Researcher: The target is the bacterial small ribosomal subunit protein uS7: MPRKGHVRKRDSLLDTRFGNLAVTKFINKVMLDGKKSTAEKIVYEALDKAAEKLGVEPIEVFNKAMENVKPLVEVRSRRVGGATYQVPVEVAPARAQALAIRWIISYSRGKKGMPMNERLSREFIDAYKGEGSSIKKREDTHKMAEANRAFAHYRW

The starting design is an 88-residue minibinder: MSLKEEILEKMEEIIEILEDPDFSFEEFYQAVSELDELIDKSENEDYFNLFQIGQARDKFKRNNRTPSKEQRKVMVAFIKFHKKILNQ

Co-folded model of the target and the binder:
């Protein structure tokens, strides 16, 4: 018998609540020790708390927070003629999403004295408003790319 | 003293060397080499933009030039900008 349920596993590869690929990737990055259902609960609780405080839908919290945190440019190392240089580059959409996920999670984990769902909720609220540590990281990333460009074009 | 604190102190030392009316390229060269070593030892890519200071220094060395007062001011501004961001 063919594995029909396994072929339809694409629906099970998406988060159970929103069916959203970006939320799914976020949950996977929160996950510890392969405990996906625990990570899902944490993320859904965080979004629900944030949505209640902001007066919007949970998925709107996630989508706007992610778009606000995504960087447009960053400094990357490039090899040119056997030398390595630091240059500003536009951030590809997939990488921008990965960085936004990474920053939201890492700055949430840096908060102390509260469970992870509360840490994430606070970071989501701030990011939704265009504030907080993840937004600051985005701003600093852009400022460093700008400074790199100016320095590189100066007549030394 | 932490590696971050060492890097920030070296950046301030380089600012002082660049601003000295009796600018010494030899002191500048050595201080930048020490900064680059500290950054290499760090695990934080946020400092890698500072390698451009050494690249500019090497360009002056290769061409037997020393940075003008105006060029030193631009380099100081670059260092101060990064010091502010990295110390936040």
């Amino acid at each position: 018998m063919p594995r029909k349920g396994h072929v339809r596993k694409r629906d099970s590869l998406l988060d159970t609540r929103f069916g959203n690929l970006a939320v799914t990737k976020f949950i996977n990055k929160v996950m510890l020790d392969g405990k996906k259902s625990t990570a899902e609960k944490i993320v859904y609780e965080a979004l629900d708390k944030a949505a209640e405080k902001l007066g919007v839908e949970p998925i709107e919290v996630f989508n706007k927070a992610m778009e606000n945190v995504k960087p447009l440019v960053e400094v990357r190392s490039r090899r040119v003629g056997g030398a390595t240089y630091q240059v500003p580059v536009e951030v590809a959409p997939a990488r921008a999403q990965a960085l936004a996920i990474r920053w939201i999670i890492s700055y949430s984990r840096g908060k102390k004295g509260m469970p992870m769902n509360e840490r994430l909720s606070r970071e989501f609220i701030d990011a939704y408003k265009g504030e907080g540590s993840s937004i600051k990281k985005r701003e600093d990333t852009h400022k460093m790319a700008e400074a790199n460009r100016a320095f590189a074009h100066y007549r030394w | 003293m932490s590696l971050k604190e060492e890097i920030l102190e070296k950046m301030e030392e380089i600012i002082e060397i660049l601003e000295d009316p009796d600018f010494s390229f030899e002191e500048f060269y050595q201080a930048v080499s020490e900064l680059d070593e500290l950054i290499d030892k760090s695990e934080n890519e946020d400092y890698f933009n500072l390698f451009q200071i050494g690249q500019a220094r090497d360009k002056f060395k290769r061409n037997n030039r020393t940075p003008s007062k105006e060029q030193r001011k631009v380099m100081v501004a670059f260092i101060k900008f990064h010091k502010k961001i990295l110390n936040q």

How does it sit?

Modeller: The structures and outcomes here are all computed, so they are plausible but unconfirmed by measurement. The binder mainly uses helices 3 and 4. Its Ala56, Lys59, Phe60, Val74 and Met75 surround target Trp156, while its Gln52, Ala56 and Phe78 meet target Phe151. Along helix 4, Phe81 lies against target Lys143 and Ala147, and the binder's His82, Ile85 and Leu86 cover target Met144. Binder Asp46 forms a salt bridge with target Lys137, and binder Asn49, Arg65 and Gln71 supply hydrogen bonds.

Researcher: If we swap in Lys59Tyr and Phe81Tyr, does the binder hold on any differently?

Modeller: Yes, its predicted hold is far weaker, with no reliable placement on the target. Tyrosine replaces a flexible chain beside target Trp156 with a rigid ring, and adds a hydroxyl near target Ala147. Either might fit poorly.

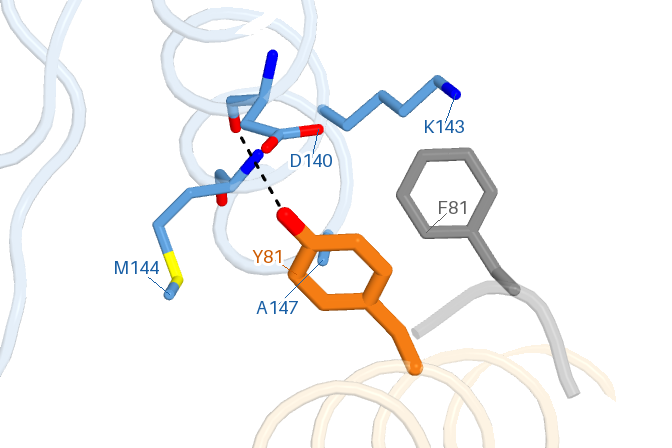
Binder edit Phe81Tyr, with the old side chain gray, the new one orange, and target Asp140, Lys143, Met144 and Ala147 blue. Dashes in these pictures mark polar contacts in a single prediction; the description keeps to bonds found in a majority of the models.

Researcher: How do Gln52Trp and Met75Arg alter recognition of the target?

Modeller: Predicted recognition worsens sharply, and the binder's position becomes uncertain. The old residues touch target Phe151 and Trp156, respectively. Tryptophan may crowd the first site, while arginine may bury a charge at the second.

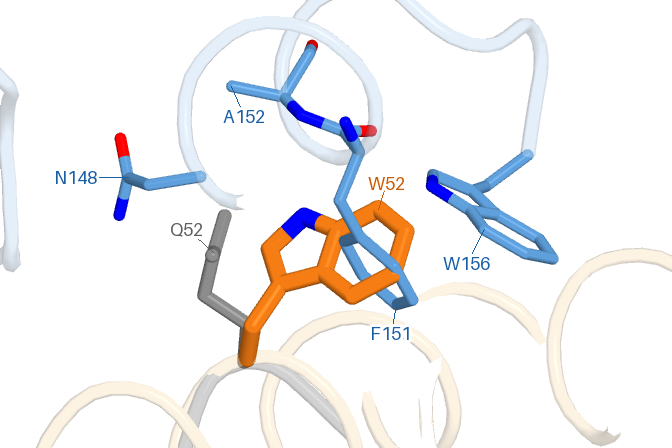
Gln52Trp, overlaid on the earlier pose, with target Asn148, Phe151, Ala152 and Trp156.

Researcher: Tell me what Phe81Trp and Ile85Gln do to affinity.

Modeller: They greatly lower predicted affinity, leaving no dependable bound arrangement. Binder Ile85 rests against target Asp140 and Met144, and polar glutamine probably suits that methionine less well. Tryptophan may also be too broad for the space beside target Ala147.

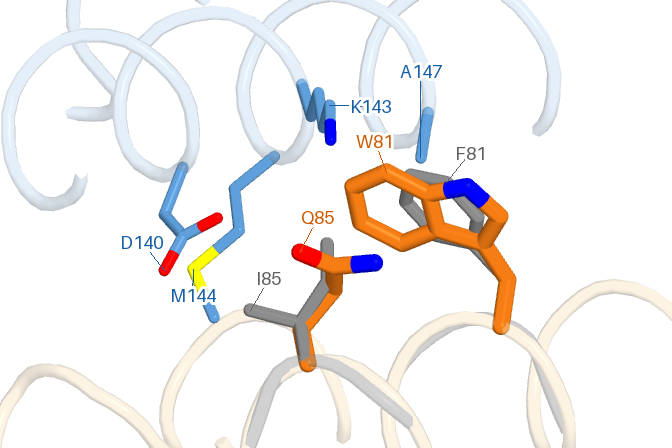
Phe81Trp and Ile85Gln, overlaid on the earlier pose, with target Asp140, Lys143, Met144 and Ala147.

Researcher: Would you keep or drop the variant with Phe51Trp and Ile85Val?

Modeller: Drop it; predicted binding suffers badly. Binder Phe51 only grazes target Gln86, and tryptophan adds bulk, while valine shortens the side chain reaching target Met144. Lost packing is plausible, but the variant cannot be placed well enough to tell.

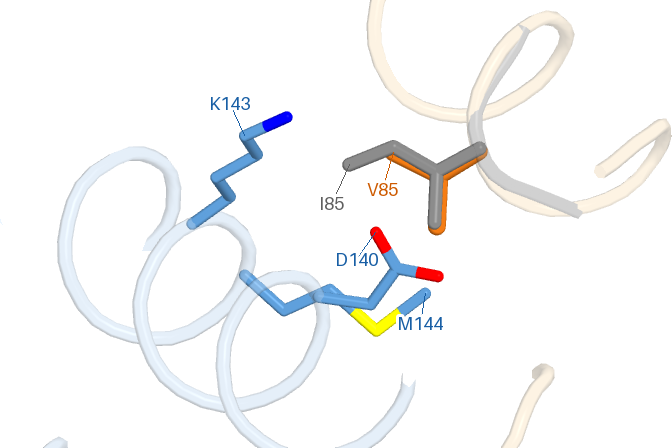
Ile85Val, overlaid on the earlier pose, with target Asp140, Lys143 and Met144.

Researcher: Does the variant with Ala56Gly and Phe78Tyr lose affinity?

Modeller: Yes, a large loss is predicted, with no settled pose. Glycine removes the methyl touching target Phe151 and Trp156 and can loosen a helix. Tyrosine may bring an unsatisfied hydroxyl against target Ala147 and Phe151.

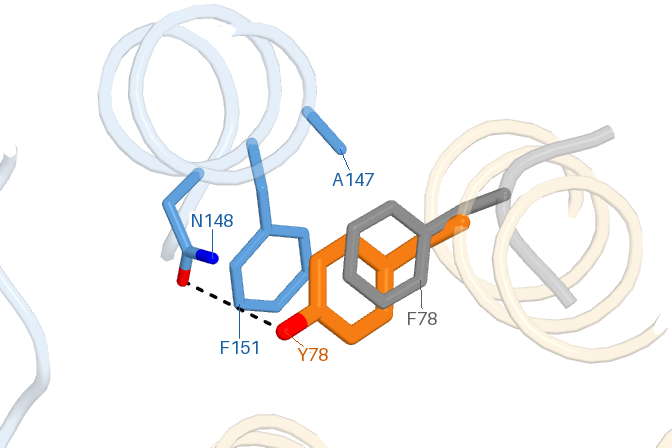
Phe78Tyr with target Ala147, Asn148 and Phe151.

Researcher: With Asn49Ile and Ile85Arg, does the binder hold on differently?

Modeller: Yes, its modelled hold weakens, and the new contacts are unclear. Binder Asn49 hydrogen-bonds to target Asn148 and the Met144 backbone, which an isoleucine side chain cannot do. Arginine might pair with target Asp140, but no net benefit appears.

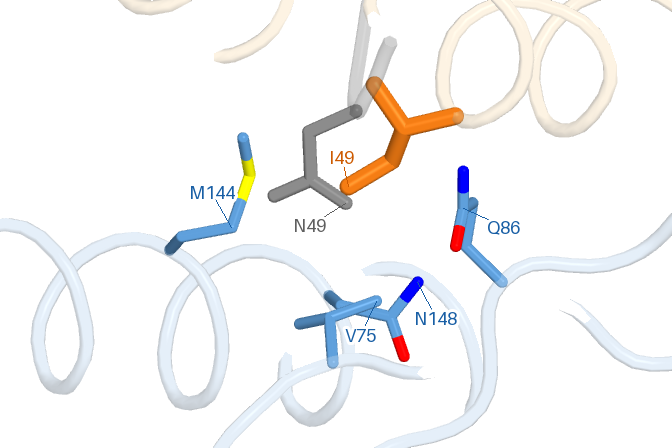
Asn49Ile with target Val75, Gln86, Met144 and Asn148.

Researcher: How do Asn49Glu and Leu86Met affect recognition?

Modeller: It is predicted to be far worse, without a trustworthy pose. Glutamate adds charge and removes asparagine's hydrogen-bond donor, which may matter near the target backbone. Methionine reshapes a contact with target Met144. The starting sequence remains the best design so far.

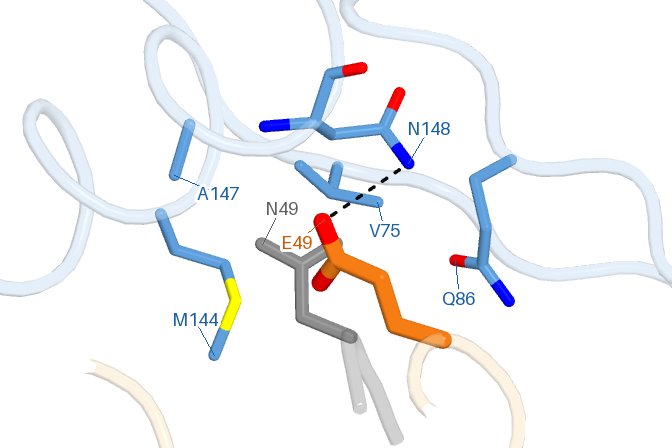
Asn49Glu with target Val75, Gln86, Met144, Ala147 and Asn148.

Researcher: What do Met75Phe and Ile85Ser do to affinity?

Modeller: They lower expected affinity. Phenylalanine reaches target Phe151 as well as Trp156, but serine loses target Asp140 and scarcely reaches Met144. Binder Gln52 gains a hydrogen bond to target Asn148, while binder Asn49 and Gln71 lose theirs to the target backbone. The losses apparently outweigh the gains.

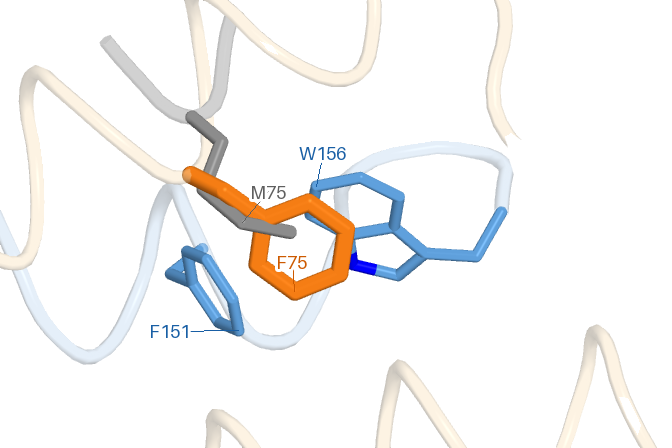
Met75Phe with target Phe151 and Trp156.

Researcher: Would you keep or drop Met1Pro with Ile53Val?

Modeller: Keep the pair; predicted binding improves. Binder position 1 has no lasting target contact either way, and position 53 only brushes target Phe151 before and after, so the contacts don't explain the gain. This becomes the best design so far.

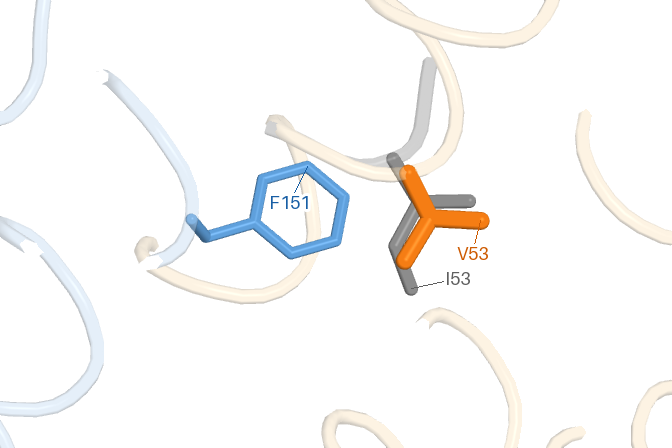
Ile53Val with target Phe151.

Researcher: Does adding Phe48Lys and His82Tyr cost affinity?

Modeller: No, predicted affinity rises, and both edits carry forward. Binder His82, by now only skimming target Met144 and Ala147, gives way to a tyrosine that sits against Met144. Lysine loosens the contact with target Gln86. Binder Asp46 and Phe81 also reach target Met144, though binder Leu86 loses its contact and Asn49 its hydrogen bond there. Better coverage of that methionine may explain the gain.

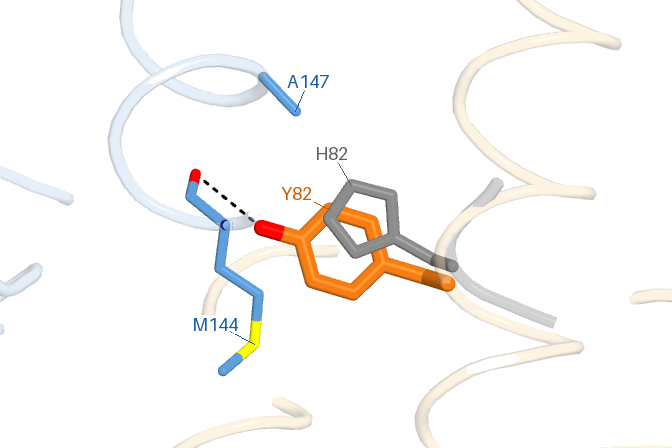
His82Tyr with target Met144 and Ala147.

Researcher: If we swap in Lys48Tyr and Phe81Leu, does the hold change?

Modeller: Yes, it is predicted to weaken. Tyrosine restores packing against target Gln86, but leucine loses target Met144 and hardly reaches Lys143 and Ala147. Binder Asp46 also loses its salt bridge. Leucine may be too small to span this stretch of target helix.

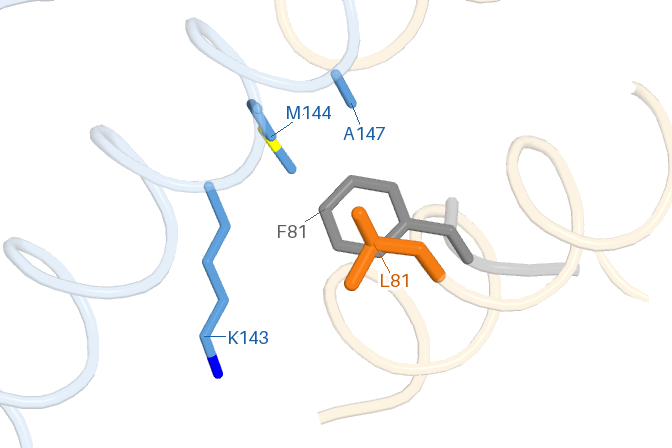
Phe81Leu with target Lys143, Met144 and Ala147.

Researcher: How do Gln55Asn and Ala56Val alter recognition?

Modeller: Modelled recognition improves, making this the best design so far. Asparagine keeps glutamine's hydrogen bond to the backbone of target Thr84. Valine, like alanine, meets target Phe151 and Trp156, and may fill the space beside those rings more fully. With the partners unchanged, neither edit can take sole credit.

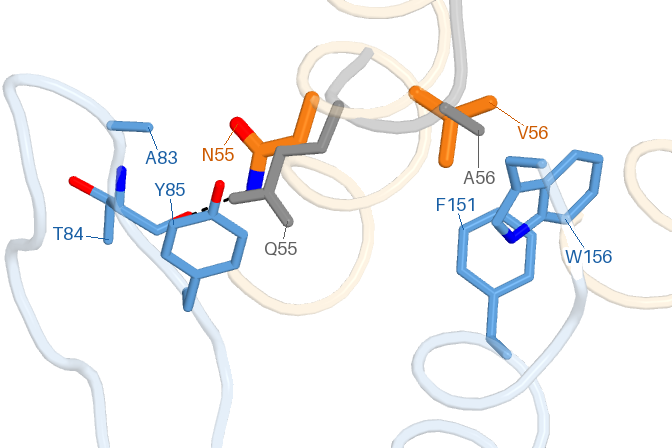
Ala56Val and Gln55Asn with target Ala83, Thr84, Tyr85, Phe151 and Trp156.

Researcher: Tell me what Arg65Ile and Phe81Leu do to affinity.

Modeller: Computed affinity falls steeply. Isoleucine gives up arginine's hydrogen bond to the backbone of target Trp156, and leucine retains only a faint touch on target Ala147. Binder Tyr82 also loses a hydrogen bond it now makes to target Asn148. The interface seems to loosen in separate places.

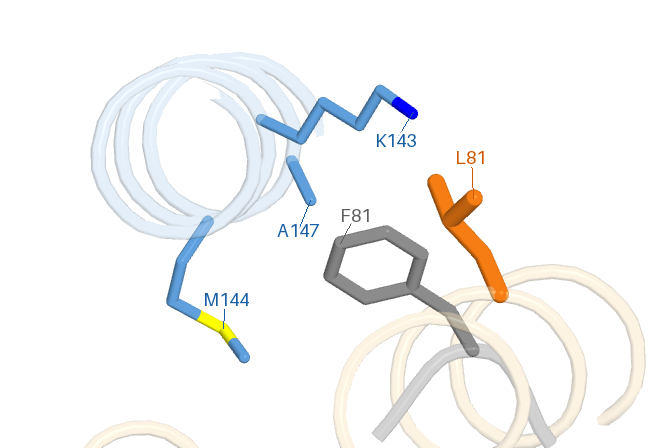
Phe81Leu with target Lys143, Met144 and Ala147.

Researcher: Would you keep the variant with Phe60Leu and Val74Leu?

Modeller: Drop it; predicted binding is much poorer. Binder position 60 still meets target Trp156, but position 74 leaves target Tyr154 and Trp156 and merely grazes Ala150. Binder Asn49 and Arg65 lose hydrogen bonds too, suggesting that the altered packing shifts the binder.

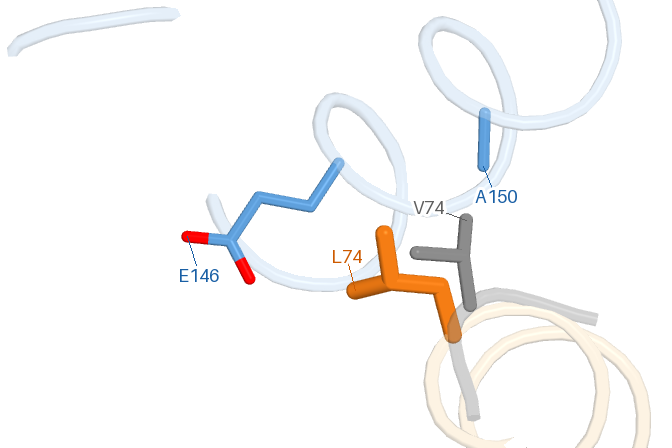
Val74Leu, with the old binder overlaid on the new pose, beside target Glu146 and Ala150.

Researcher: Does the variant with Lys41Glu and Phe51Lys lose affinity?

Modeller: No, predicted affinity is about the same. Binder position 41 has no stable target contact either way. The new lysine rests more fully on target Thr84, while binder Ile85 loses target Met144, so the changes may cancel. Neither edit carries forward.

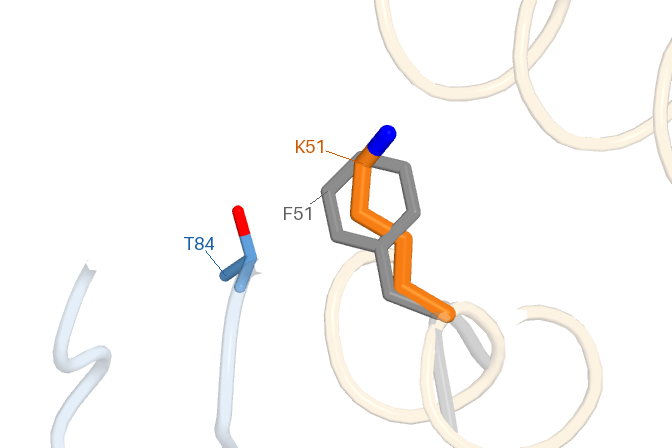
Phe51Lys with target Thr84.

Researcher: With Val56Ala and Tyr82His, does the binder hold on differently?

Modeller: Yes, its predicted hold weakens. Alanine still touches target Phe151 and Trp156. Histidine stays against target Met144 but lacks tyrosine's hydrogen bonds to that residue's backbone and to target Asn148. This joint reversal supports the larger pair without separating their contributions.

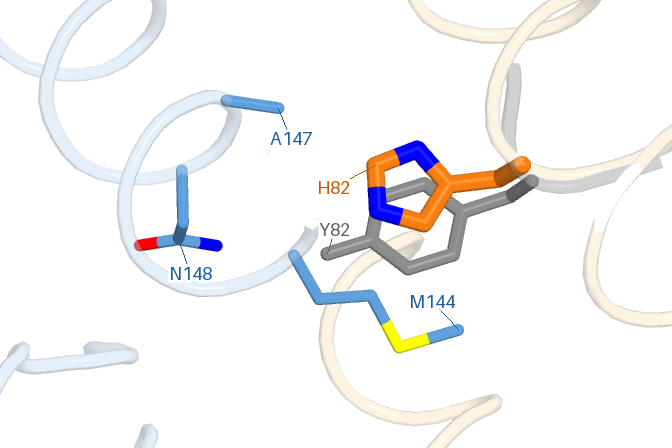
Tyr82His with target Met144, Ala147 and Asn148.

Researcher: How do Glu6Lys and Ile39Ala alter recognition?

Modeller: Predicted recognition is essentially unchanged. These positions, on binder helices 1 and 2, make no persistent target contact before or after, which probably explains the tolerance. Neither edit is kept.

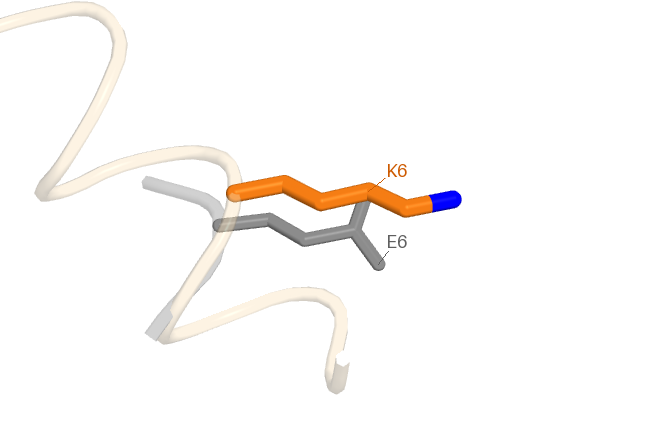
Glu6Lys, with no target residue near enough to draw.

Researcher: Which design is best overall?

Modeller: The one carrying Met1Pro, Phe48Lys, Ile53Val, Gln55Asn, Ala56Val and His82Tyr. It is predicted to bind far better than the start, with a confidently modelled interface. Its sequence is: PSLKEEILEKMEEIIEILEDPDFSFEEFYQAVSELDELIDKSENEDYKNLFQVGNVRDKFKRNNRTPSKEQRKVMVAFIKFYKKILNQ

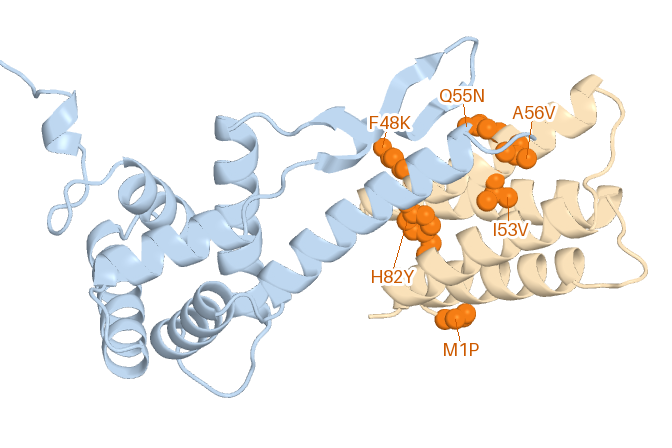
The final complex, with the target pale blue, the binder pale orange, and side chains that differ from the start as orange spheres.

Researcher: What does this target want from a binder?

Modeller: The predictions favor snug, largely nonpolar packing around target Phe151 and Trp156, supplied by binder Val56, Phe60, Val74, Met75 and Phe78, with Gln52 and Lys59 alongside. On the target helix around Met144, they favor phenylalanine at binder position 81, isoleucine at 85, and a tyrosine at 82 that both packs and hydrogen-bonds.

They also favor polar anchors: binder Asp46 with target Lys137, binder Asn49 with target Asn148, and binder Asn55 and Arg65 with the backbones of target Thr84 and Trp156, respectively.

They argue against shorter or polar side chains at binder position 85, tyrosine, tryptophan or leucine at 81, glycine at 56, and replacing Asn49 or Arg65. Extra bulk or charge beside the target's aromatic rings is risky, although valine at 56 fits. Because every variant pairs its edits, each preference at a single position remains an inference.